The target is a carrier domain-containing protein from Pseudomonadota, modelled with this sequence: MTDAELSDLVARSLYAVAPDVEGEPIDPNKSFRAQFEIDSMDFLNFVIGLHKATGVEILEQDYPDLQTLSGAVAFLRQRLP

The starting binder is an antibody Fv, numbered sequentially along its heavy (H:) and light (L:) chains: VH: QVQLQESGPGLVKPSETLSLTCTVSGFSVANNWGHWVRQAPGKGLEWLGVIDGGGSTFYNTPFTSRLTISVDTSKNQFSLKLSSVTAADTAVYYCARLPQANPAHWGQGTLVTVSS VL: EIVLTQSPDFQSVTPKEKVTITCRASQSVLRALHWYQQKPDQSPKLLIKHASTLDSGIPSRFSGSGSGTDFTLTINSLEAEDAATYYCQQNFAYPLTFGQGTKLEIK

The two are predicted to dock like this:
């Protein structure tokens, strides 16, 4: 998948758990929680959504990589063809 | 009726600070995002940055060292300061509310010329 | 930074013809793509928001389409008053960016 397709997928997964965020610009290098009101349950559901959409196994040790848009795209790119 | 109006000096000397104020009516800056956009003569639109009612900002990358945007909710105003200006900063400066959850509106723009 | 590339840069057009302007984003902006019209010595005016939604008071001859990276502004029957410069703008991610503009002139 291209970076554009991964960015789309990550953003859609974020909006699924936090619909109020859609329509606000994302700082791709800032954590979602620092720029939006995302609680730990929202983040967990976001990770679950990424797994469902991609089939990529995501472990708790991977969560720091998924805190930003750019980090999540890079994480998925390394694990998809 | 929504209005945004830019005000400030139209002539600024090189190396000095360009300072503009946007006065807003028809909505509260406390609950909205205030944007600054500029346009050099004959050129396209350039987004400078944004501020929310709480004072949180984002500045476009080339301006991070020179740009300050501030908000005064008691006056329903937000402001721009651009330090160390050169002739390249000559432009029409717009304040705006851009499309998000709220309708978009632009000020009329003010020409700022950087000249000795 | 998300680069928006418009096409064409300039077009000379005949009234009542259909005009198509494209905007291509360097990465997906989903539907967070907006179109503005700017006439000489005026501030930009929002035409289309969120890829395809007409702003209030905008004539129905204007329409927008697309999502992701490829977007189109269409003027179905050009009026003389539509001579202007058109910009696309994304607010998917900071920094916000504009396309370089497309100037339409009447033949």
């Amino acid at each position: 998948m291209t970076d554009a397709e991964l960015s789309d997928l990550v953003a859609r997964s974020l909006y699924a758990v936090a619909p109020d965020v859609e329509g606000e610009p994302i700082d791709p290098n800032k954590s979602f929680r620092a720029q939006f009101e995302i609680d730990s349950m929202d983040f967990l559901n976001f990770v679950i959504g990424l797994h469902k959409a991609t089939g990529v196994e995501i472990l708790e040790q991977d969560y720091p990589d998924l805190q930003t848009l750019s980090g999540a795209v890079a994480f998925l790119r390394q694990r998809l063809p | 009726q929504v209005q945004l109006q830019e005000s400030g000096p139209g002539l600024v000397k090189p190396s000095e600070t360009l300072s503009l104020t946007c006065t807003v009516s028809g909505f509260s800056v406390a609950n909205n995002w205030g944007h600054w956009v500029r346009q050099a003569p004959g050129k396209g639109l350039e987004w400078l940055g944004v501020i929310d009612g709480g004072g949180s900002t984002f500045y476009n990358t080339p301006f991070t060292s020179r740009l300050t945007i501030s908000v005064d909710t008691s006056k329903n105003q937000f402001s721009l300061k651009l330090s160390s200006v050169t002739a390249a900063d000559t432009a029409v400066y717009y304040c705006a509310r851009l499309p998000q959850a709220n309708p978009a509106h632009w000020g009329q723009g003010t020409l700022v010329t950087v000249s000795s | 930074e998300i680069v928006l590339t418009q096409s064409p840069d300039f077009q000379s057009v005949t009234p009542k013809e259909k005009v198509t302007i494209t905007c291509r984003a360097s990465q997906s902006v989903l539907r967070a793509l907006h179109w503005y019209q700017q006439k000489p010595d005026q501030s930009p005016k929002l035409l289309i928001k969120h890829a395809s939604t007409l702003d209030s008071g905008i004539p129905s001859r204007f329409s927008g389409s697309g999502s992701g990276t490829d977007f189109t502004l269409t003027i179905n029957s050009l009026e003389a008053e539509d001579a202007a410069t058109y910009y696309c703008q994304q607010n998917f991610a900071y920094p916000l960016t504009f396309g370089q503009g497309t100037k339409l002139e009447i033949k």

All structures are computed, so every effect on binding is a prediction rather than a measurement.

The thing to know about the first round, H:Phe58Arg/L:Asn91Arg, is that it weakens the predicted interaction relative to the starting design, which remains the current lead. H:Phe58 originally rests against target Asp27, while L:Asn91 skims target Gly23, Glu24 and Pro25. Arginine might seem suited to these acidic surroundings, but the variant cannot be placed reliably on the target, so its contacts are unknown.

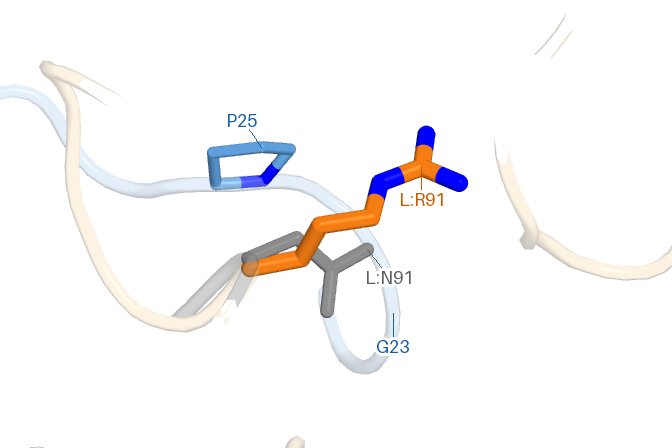
L:Asn91Arg is overlaid on the lead's pose, with the old side chain gray, the new one orange, and target Gly23 and Pro25 blue. Only one of the repeated predictions is pictured each time, with dashes for its possible hydrogen bonds; the text goes by what most predictions agree on, which may be fewer bonds.

Within the binder, H:Phe58Tyr/L:Asn91Ser decreases the modelled affinity. These gentler swaps add a hydroxyl to the ring beside target Asp27 and shorten the polar side chain near target Gly23. Even so, no dependable complex emerges, and the original contacts do not explain why.

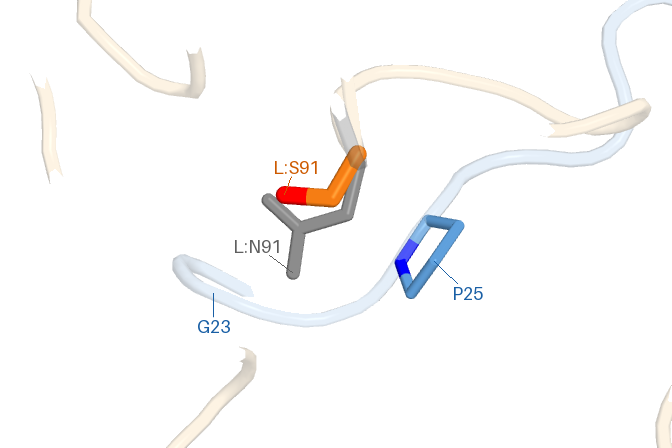
L:Asn91Ser is shown beside target Gly23 and Pro25.

Were the binder to take on L:Leu30Met/L:Tyr94Met, the expected result would be a loss of binding. L:Leu30 lies against target Asp8 and Tyr15, while L:Tyr94 covers target Pro25 and Asp27 and shares a backbone hydrogen bond with target Ile26. Flexible methionines may fit these surfaces less snugly than a branched chain and a ring, although their placement is uncertain.

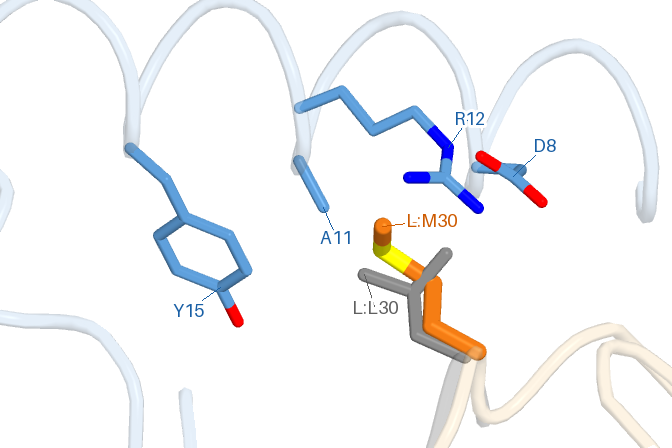
L:Leu30Met is overlaid on the lead's pose near target Asp8, Ala11, Arg12 and Tyr15.

Predicted binding strength for H:Gln100Tyr/L:Ser28Glu is lower than for the current lead. H:Gln100 only grazes the target loop from Gly23 to Pro25, whereas L:Ser28 hydrogen-bonds to target Asp8. The new geometry is unresolved, but glutamate could repel that aspartate, and tyrosine could crowd the loop.

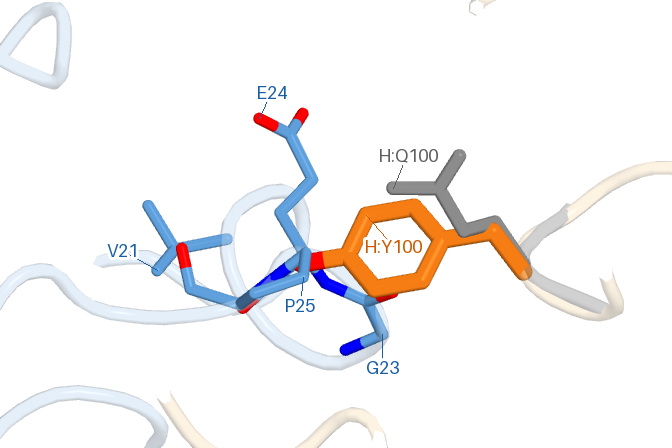
H:Gln100Tyr is superimposed on the lead's pose beside target Gly23, Glu24 and Pro25.

The main point about L:Leu30Arg/L:Leu96Met is that it weakens the computed interaction. Both leucines supply nonpolar contact, L:Leu30 with target Asp8 and Tyr15, and L:Leu96 with target Pro25. Arginine could in principle pair with the aspartate, but there is no credible bound arrangement to support such a pairing.

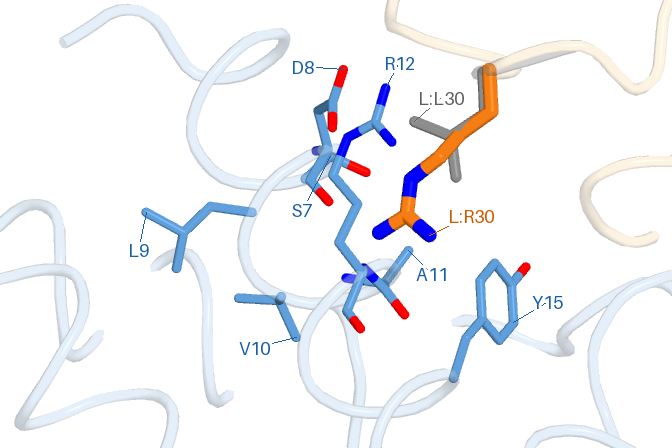
L:Leu30Arg is set on the lead's pose near target Asp8, Ala11, Arg12 and Tyr15.

In the next round, L:Ser28Asn/L:Tyr94His decreases the binder's predicted affinity. Asparagine can still donate a hydrogen bond, but may be too long for serine's place at target Asp8. Histidine offers target Pro25 a smaller, more polar ring than tyrosine does. Without a settled pose, either explanation remains tentative.

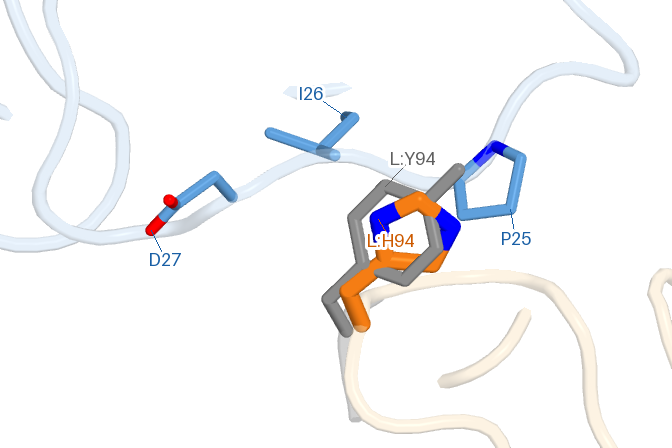
L:Tyr94His is overlaid on the lead's pose beside target Pro25, Ile26 and Asp27.

Were the binder to adopt H:Phe58Tyr/L:Phe92Asn, modelled binding would decline. L:Phe92 sits in a hydrophobic patch formed by target Ala11, Ile26 and Leu69, and its backbone hydrogen-bonds to that of Ile26. A small amide probably covers this patch poorly. However, the variant has no clear docking position, and the tyrosine near target Asp27 may also contribute.

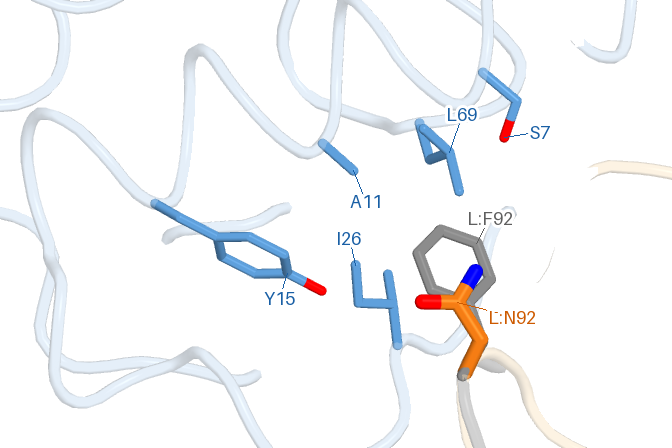
L:Phe92Asn is placed on the lead's pose among target Ala11, Ile26 and Leu69.

Computed binding strength for H:Phe58Arg/L:Ser28Asn falls below that of the current lead. The swaps remove the ring against target Asp27 and the hydroxyl at target Asp8, and no trustworthy contacts can be assigned in their place. Each has already appeared in a weaker pair, which casts suspicion on both without isolating either.

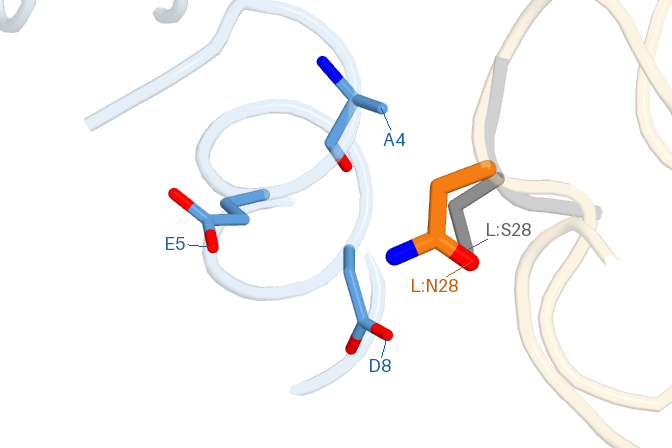
L:Ser28Asn is superimposed on the lead's pose near target Ala4, Glu5 and Asp8.

What matters about L:Ser28Gln/L:Tyr94Gly is that it weakens the predicted interaction. Glutamine lengthens the side chain facing target Asp8, while glycine removes the one covering target Pro25 and Asp27. Glycine may also loosen the backbone that bonds to target Ile26, though the complex is too uncertain to show this.

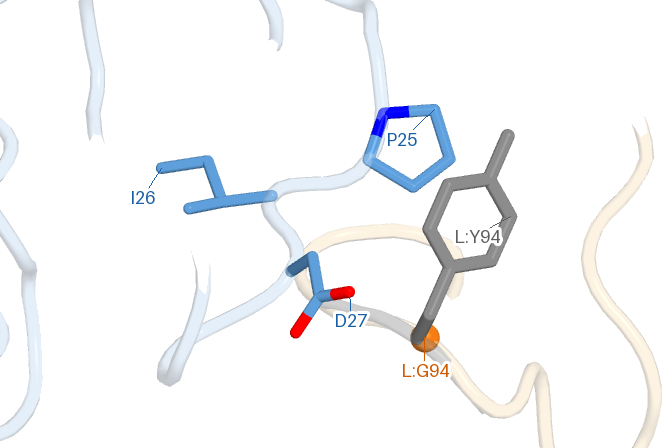
L:Tyr94Gly is set on the lead's pose beside target Pro25, Ile26 and Asp27.

Within the light chain, L:Asn91Phe/L:Tyr94Arg decreases the expected affinity. One swap brings a ring to a marginal contact near target Gly23, and the other takes a ring from an established contact with target Pro25 and Asp27. No reliable pose results. Every pair replacing L:Tyr94 has fared worse, suggesting that its side chain matters.

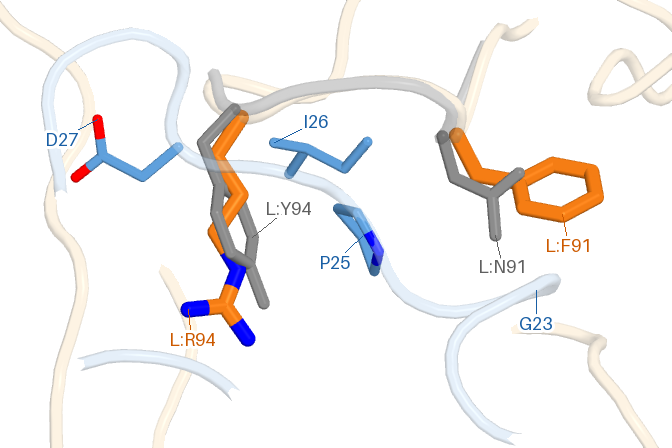
L:Asn91Phe/L:Tyr94Arg is overlaid on the lead's pose along target Gly23, Pro25, Ile26 and Asp27.

Were the binder to carry H:Phe58Asn/L:Phe92Arg, the prediction would be poorer binding. Aromatic side chains disappear from beside target Asp27 and from the patch at target Ala11, Ile26 and Leu69. The replacements cannot be located with confidence, but burying a charge in that nonpolar patch would plausibly be costly.

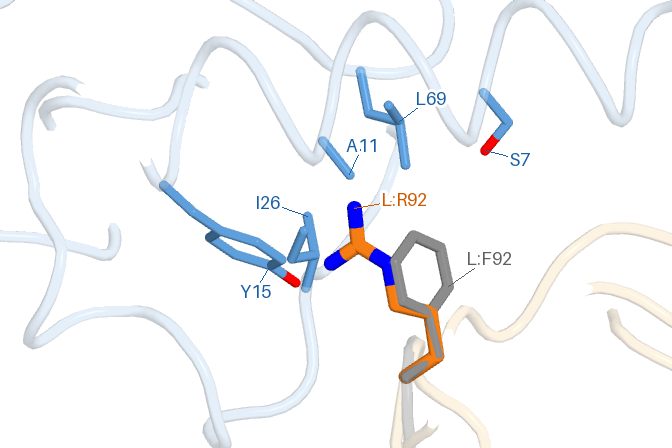
L:Phe92Arg is placed on the lead's pose among target Ala11, Ile26 and Leu69.

Modelled binding strength for L:Gln27Lys/L:Leu96Gln is lower than for the current lead, still the starting design. L:Gln27 leans on target Ala4, which offers lysine no opposite charge, and L:Leu96 meets target Pro25, whose nonpolar ring probably suits leucine better than glutamine. How the variant would sit is unclear.

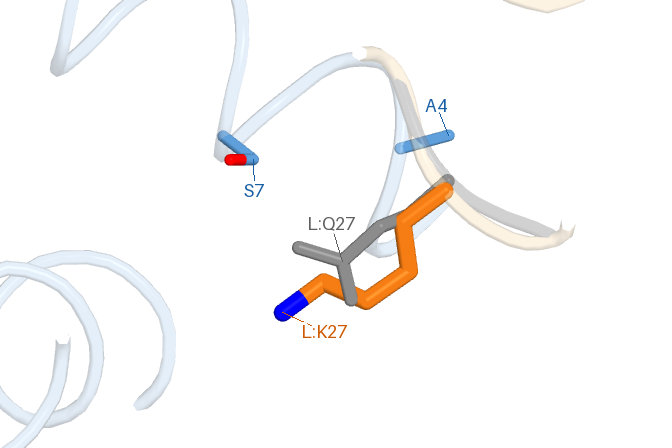
L:Gln27Lys is superimposed on the lead's pose near target Ala4 and Ser7.

The thing to know about H:Trp33Lys/L:Asn91Phe is that it greatly strengthens the predicted interaction, and both swaps pass into the current lead. Where H:Trp33 only brushes target Glu24, the lysine forms a salt bridge with it. L:Phe91 replaces asparagine's glancing contact by lying against target Gly23, whose lack of a side chain may let a flat ring approach closely. Elsewhere, H:Ser56 gains a hydrogen bond to target Lys30, while L:Phe92 loses its packing against target Ile26 but keeps the backbone bond. Neither swap can take sole credit, although L:Asn91Phe evidently fares differently here than alongside L:Tyr94Arg.

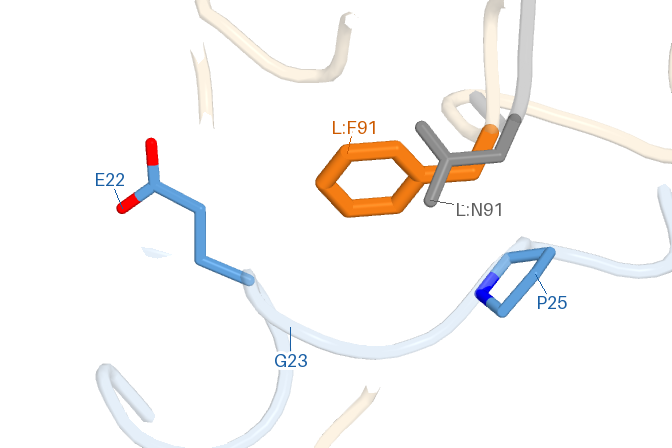
L:Asn91Phe is shown with target Glu22, Gly23 and Pro25.

Within this new lead, H:Asp52Tyr/L:Phe91Tyr sharply decreases the computed affinity and is not retained. H:Asp52 has no persistent target contact, while L:Phe91 lies against target Gly23. The added hydroxyl may be hard to accommodate there, or the bulkier H:Tyr52 may disturb its own loop. The poorly defined complex does not distinguish these possibilities.

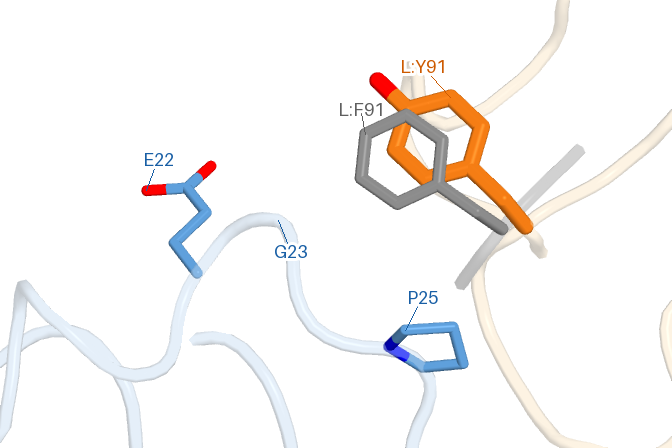
L:Phe91Tyr is shown with target Glu22, Gly23 and Pro25.

Were the binder to take on H:Ser56Asp/L:Leu96Phe, the expected result would be a large loss of binding. Aspartate might appear a good partner for target Lys30, to which H:Ser56 hydrogen-bonds, but no convincing pose supports a salt bridge. Phenylalanine may simply be too bulky for leucine's place against target Pro25.

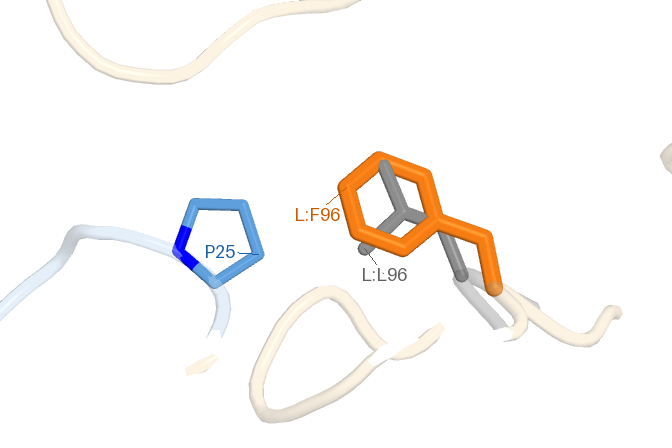
L:Leu96Phe is shown beside target Pro25.

Predicted binding strength for H:Phe58Val/L:Leu30Phe is far lower than for the current lead. Valine shortens the reach toward target Asp27, while phenylalanine enlarges a residue that now nestles against target Arg12 and Tyr15. A gap at one site or crowding at the other is plausible, though the variant's orientation is undetermined.

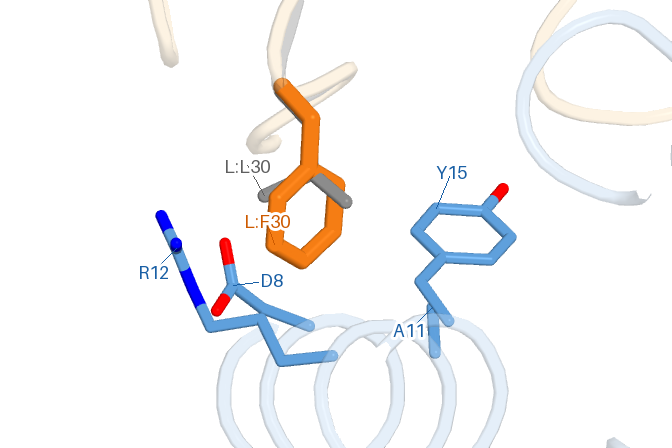
L:Leu30Phe is overlaid on the lead's pose near target Asp8, Ala11, Arg12 and Tyr15.

The main point about H:Gln100Gly/L:Ala93Ile is that it strengthens the modelled interaction, so both swaps join the current lead. Going into this round, H:Gln100 rests against target Glu24 and hydrogen-bonds to it, whereas glycine only skirts target Gly23 and Glu24. L:Ile93 keeps alanine's faint contact with target Ile26 and just reaches target Leu69. These contacts do not explain the gain, which might reflect a more relaxed heavy-chain loop or a little extra hydrophobic cover.

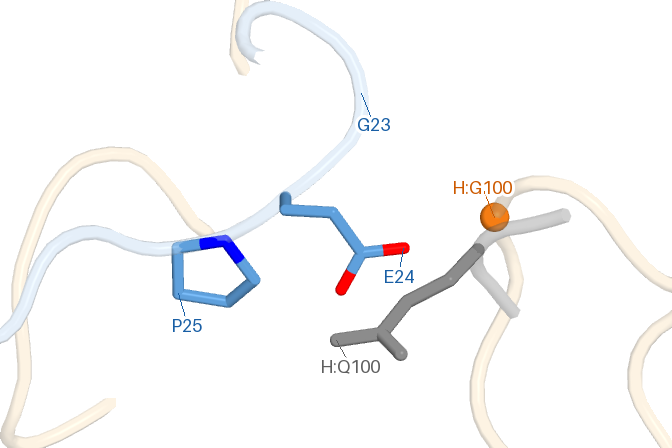
H:Gln100Gly is shown beside target Gly23, Glu24 and Pro25.

Within the binder, L:Phe92Met/L:Ile93Trp greatly decreases the predicted affinity and is set aside. Tryptophan presses against target Ser7, Ile26 and Leu69, making fuller contact than isoleucine. Methionine keeps the backbone bond to target Ile26 but loses phenylalanine's packing with target Ser7 and Ala11, and L:Ser28 no longer sits closely against target Asp8. The added bulk apparently fails to compensate for those losses, and may help cause them.

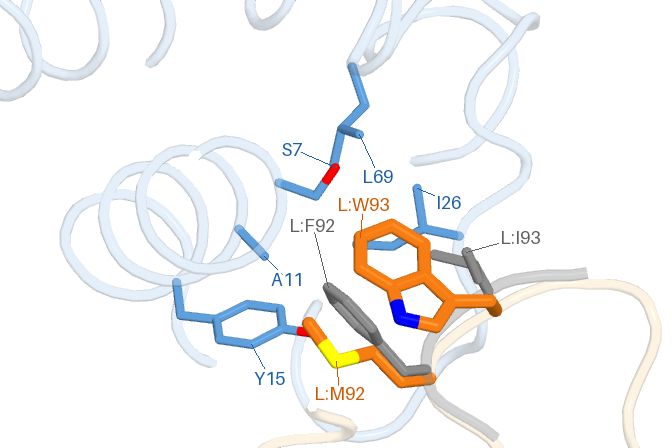
L:Phe92Met/L:Ile93Trp is shown among target Ser7, Ala11, Ile26 and Leu69.

The best design overall carries H:Trp33Lys/H:Gln100Gly/L:Asn91Phe/L:Ala93Ile, has a confidently modelled interface, and is predicted to bind far better than the start: VH: QVQLQESGPGLVKPSETLSLTCTVSGFSVANNKGHWVRQAPGKGLEWLGVIDGGGSTFYNTPFTSRLTISVDTSKNQFSLKLSSVTAADTAVYYCARLPGANPAHWGQGTLVTVSS VL: EIVLTQSPDFQSVTPKEKVTITCRASQSVLRALHWYQQKPDQSPKLLIKHASTLDSGIPSRFSGSGSGTDFTLTINSLEAEDAATYYCQQFFIYPLTFGQGTKLEIK

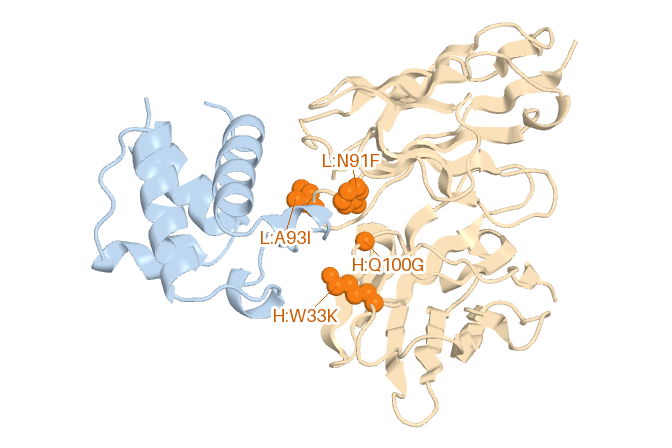
The whole complex shows the target in pale blue and the binder in pale orange, with side chains that differ from the start as orange spheres.

Against this target, the predictions favor a binder that follows the loop from Glu22 to Lys30 and leans on the neighboring helix. Aromatic residues occupy the center: L:Phe91 on target Gly23, L:Phe92 on target Ser7 and Ala11, and L:Tyr94 on target Pro25 and Asp27, with the latter two also bonding to the backbone of target Ile26. Medium-sized aliphatic side chains flank them, L:Leu96 at target Pro25 and L:Leu30 at target Asp8, Arg12 and Tyr15. The favored polar partners are a positive charge at H:Lys33 for target Glu24 and short hydroxyl side chains at L:Ser28 and H:Ser56 for target Asp8 and Lys30, respectively. H:Phe58, L:His50 and L:Gln27 complete the surface at target Asp27, Glu22 and Ala4, and H:Gly100 with L:Ile93 is preferred despite making little contact.

The predictions disfavor replacing H:Phe58, L:Phe92 or L:Tyr94, exchanging either leucine, enlarging the two serines, or adding a charge merely because an opposite one lies nearby. Because every swap comes with a partner, these preferences are firmer for the combinations than for any single residue.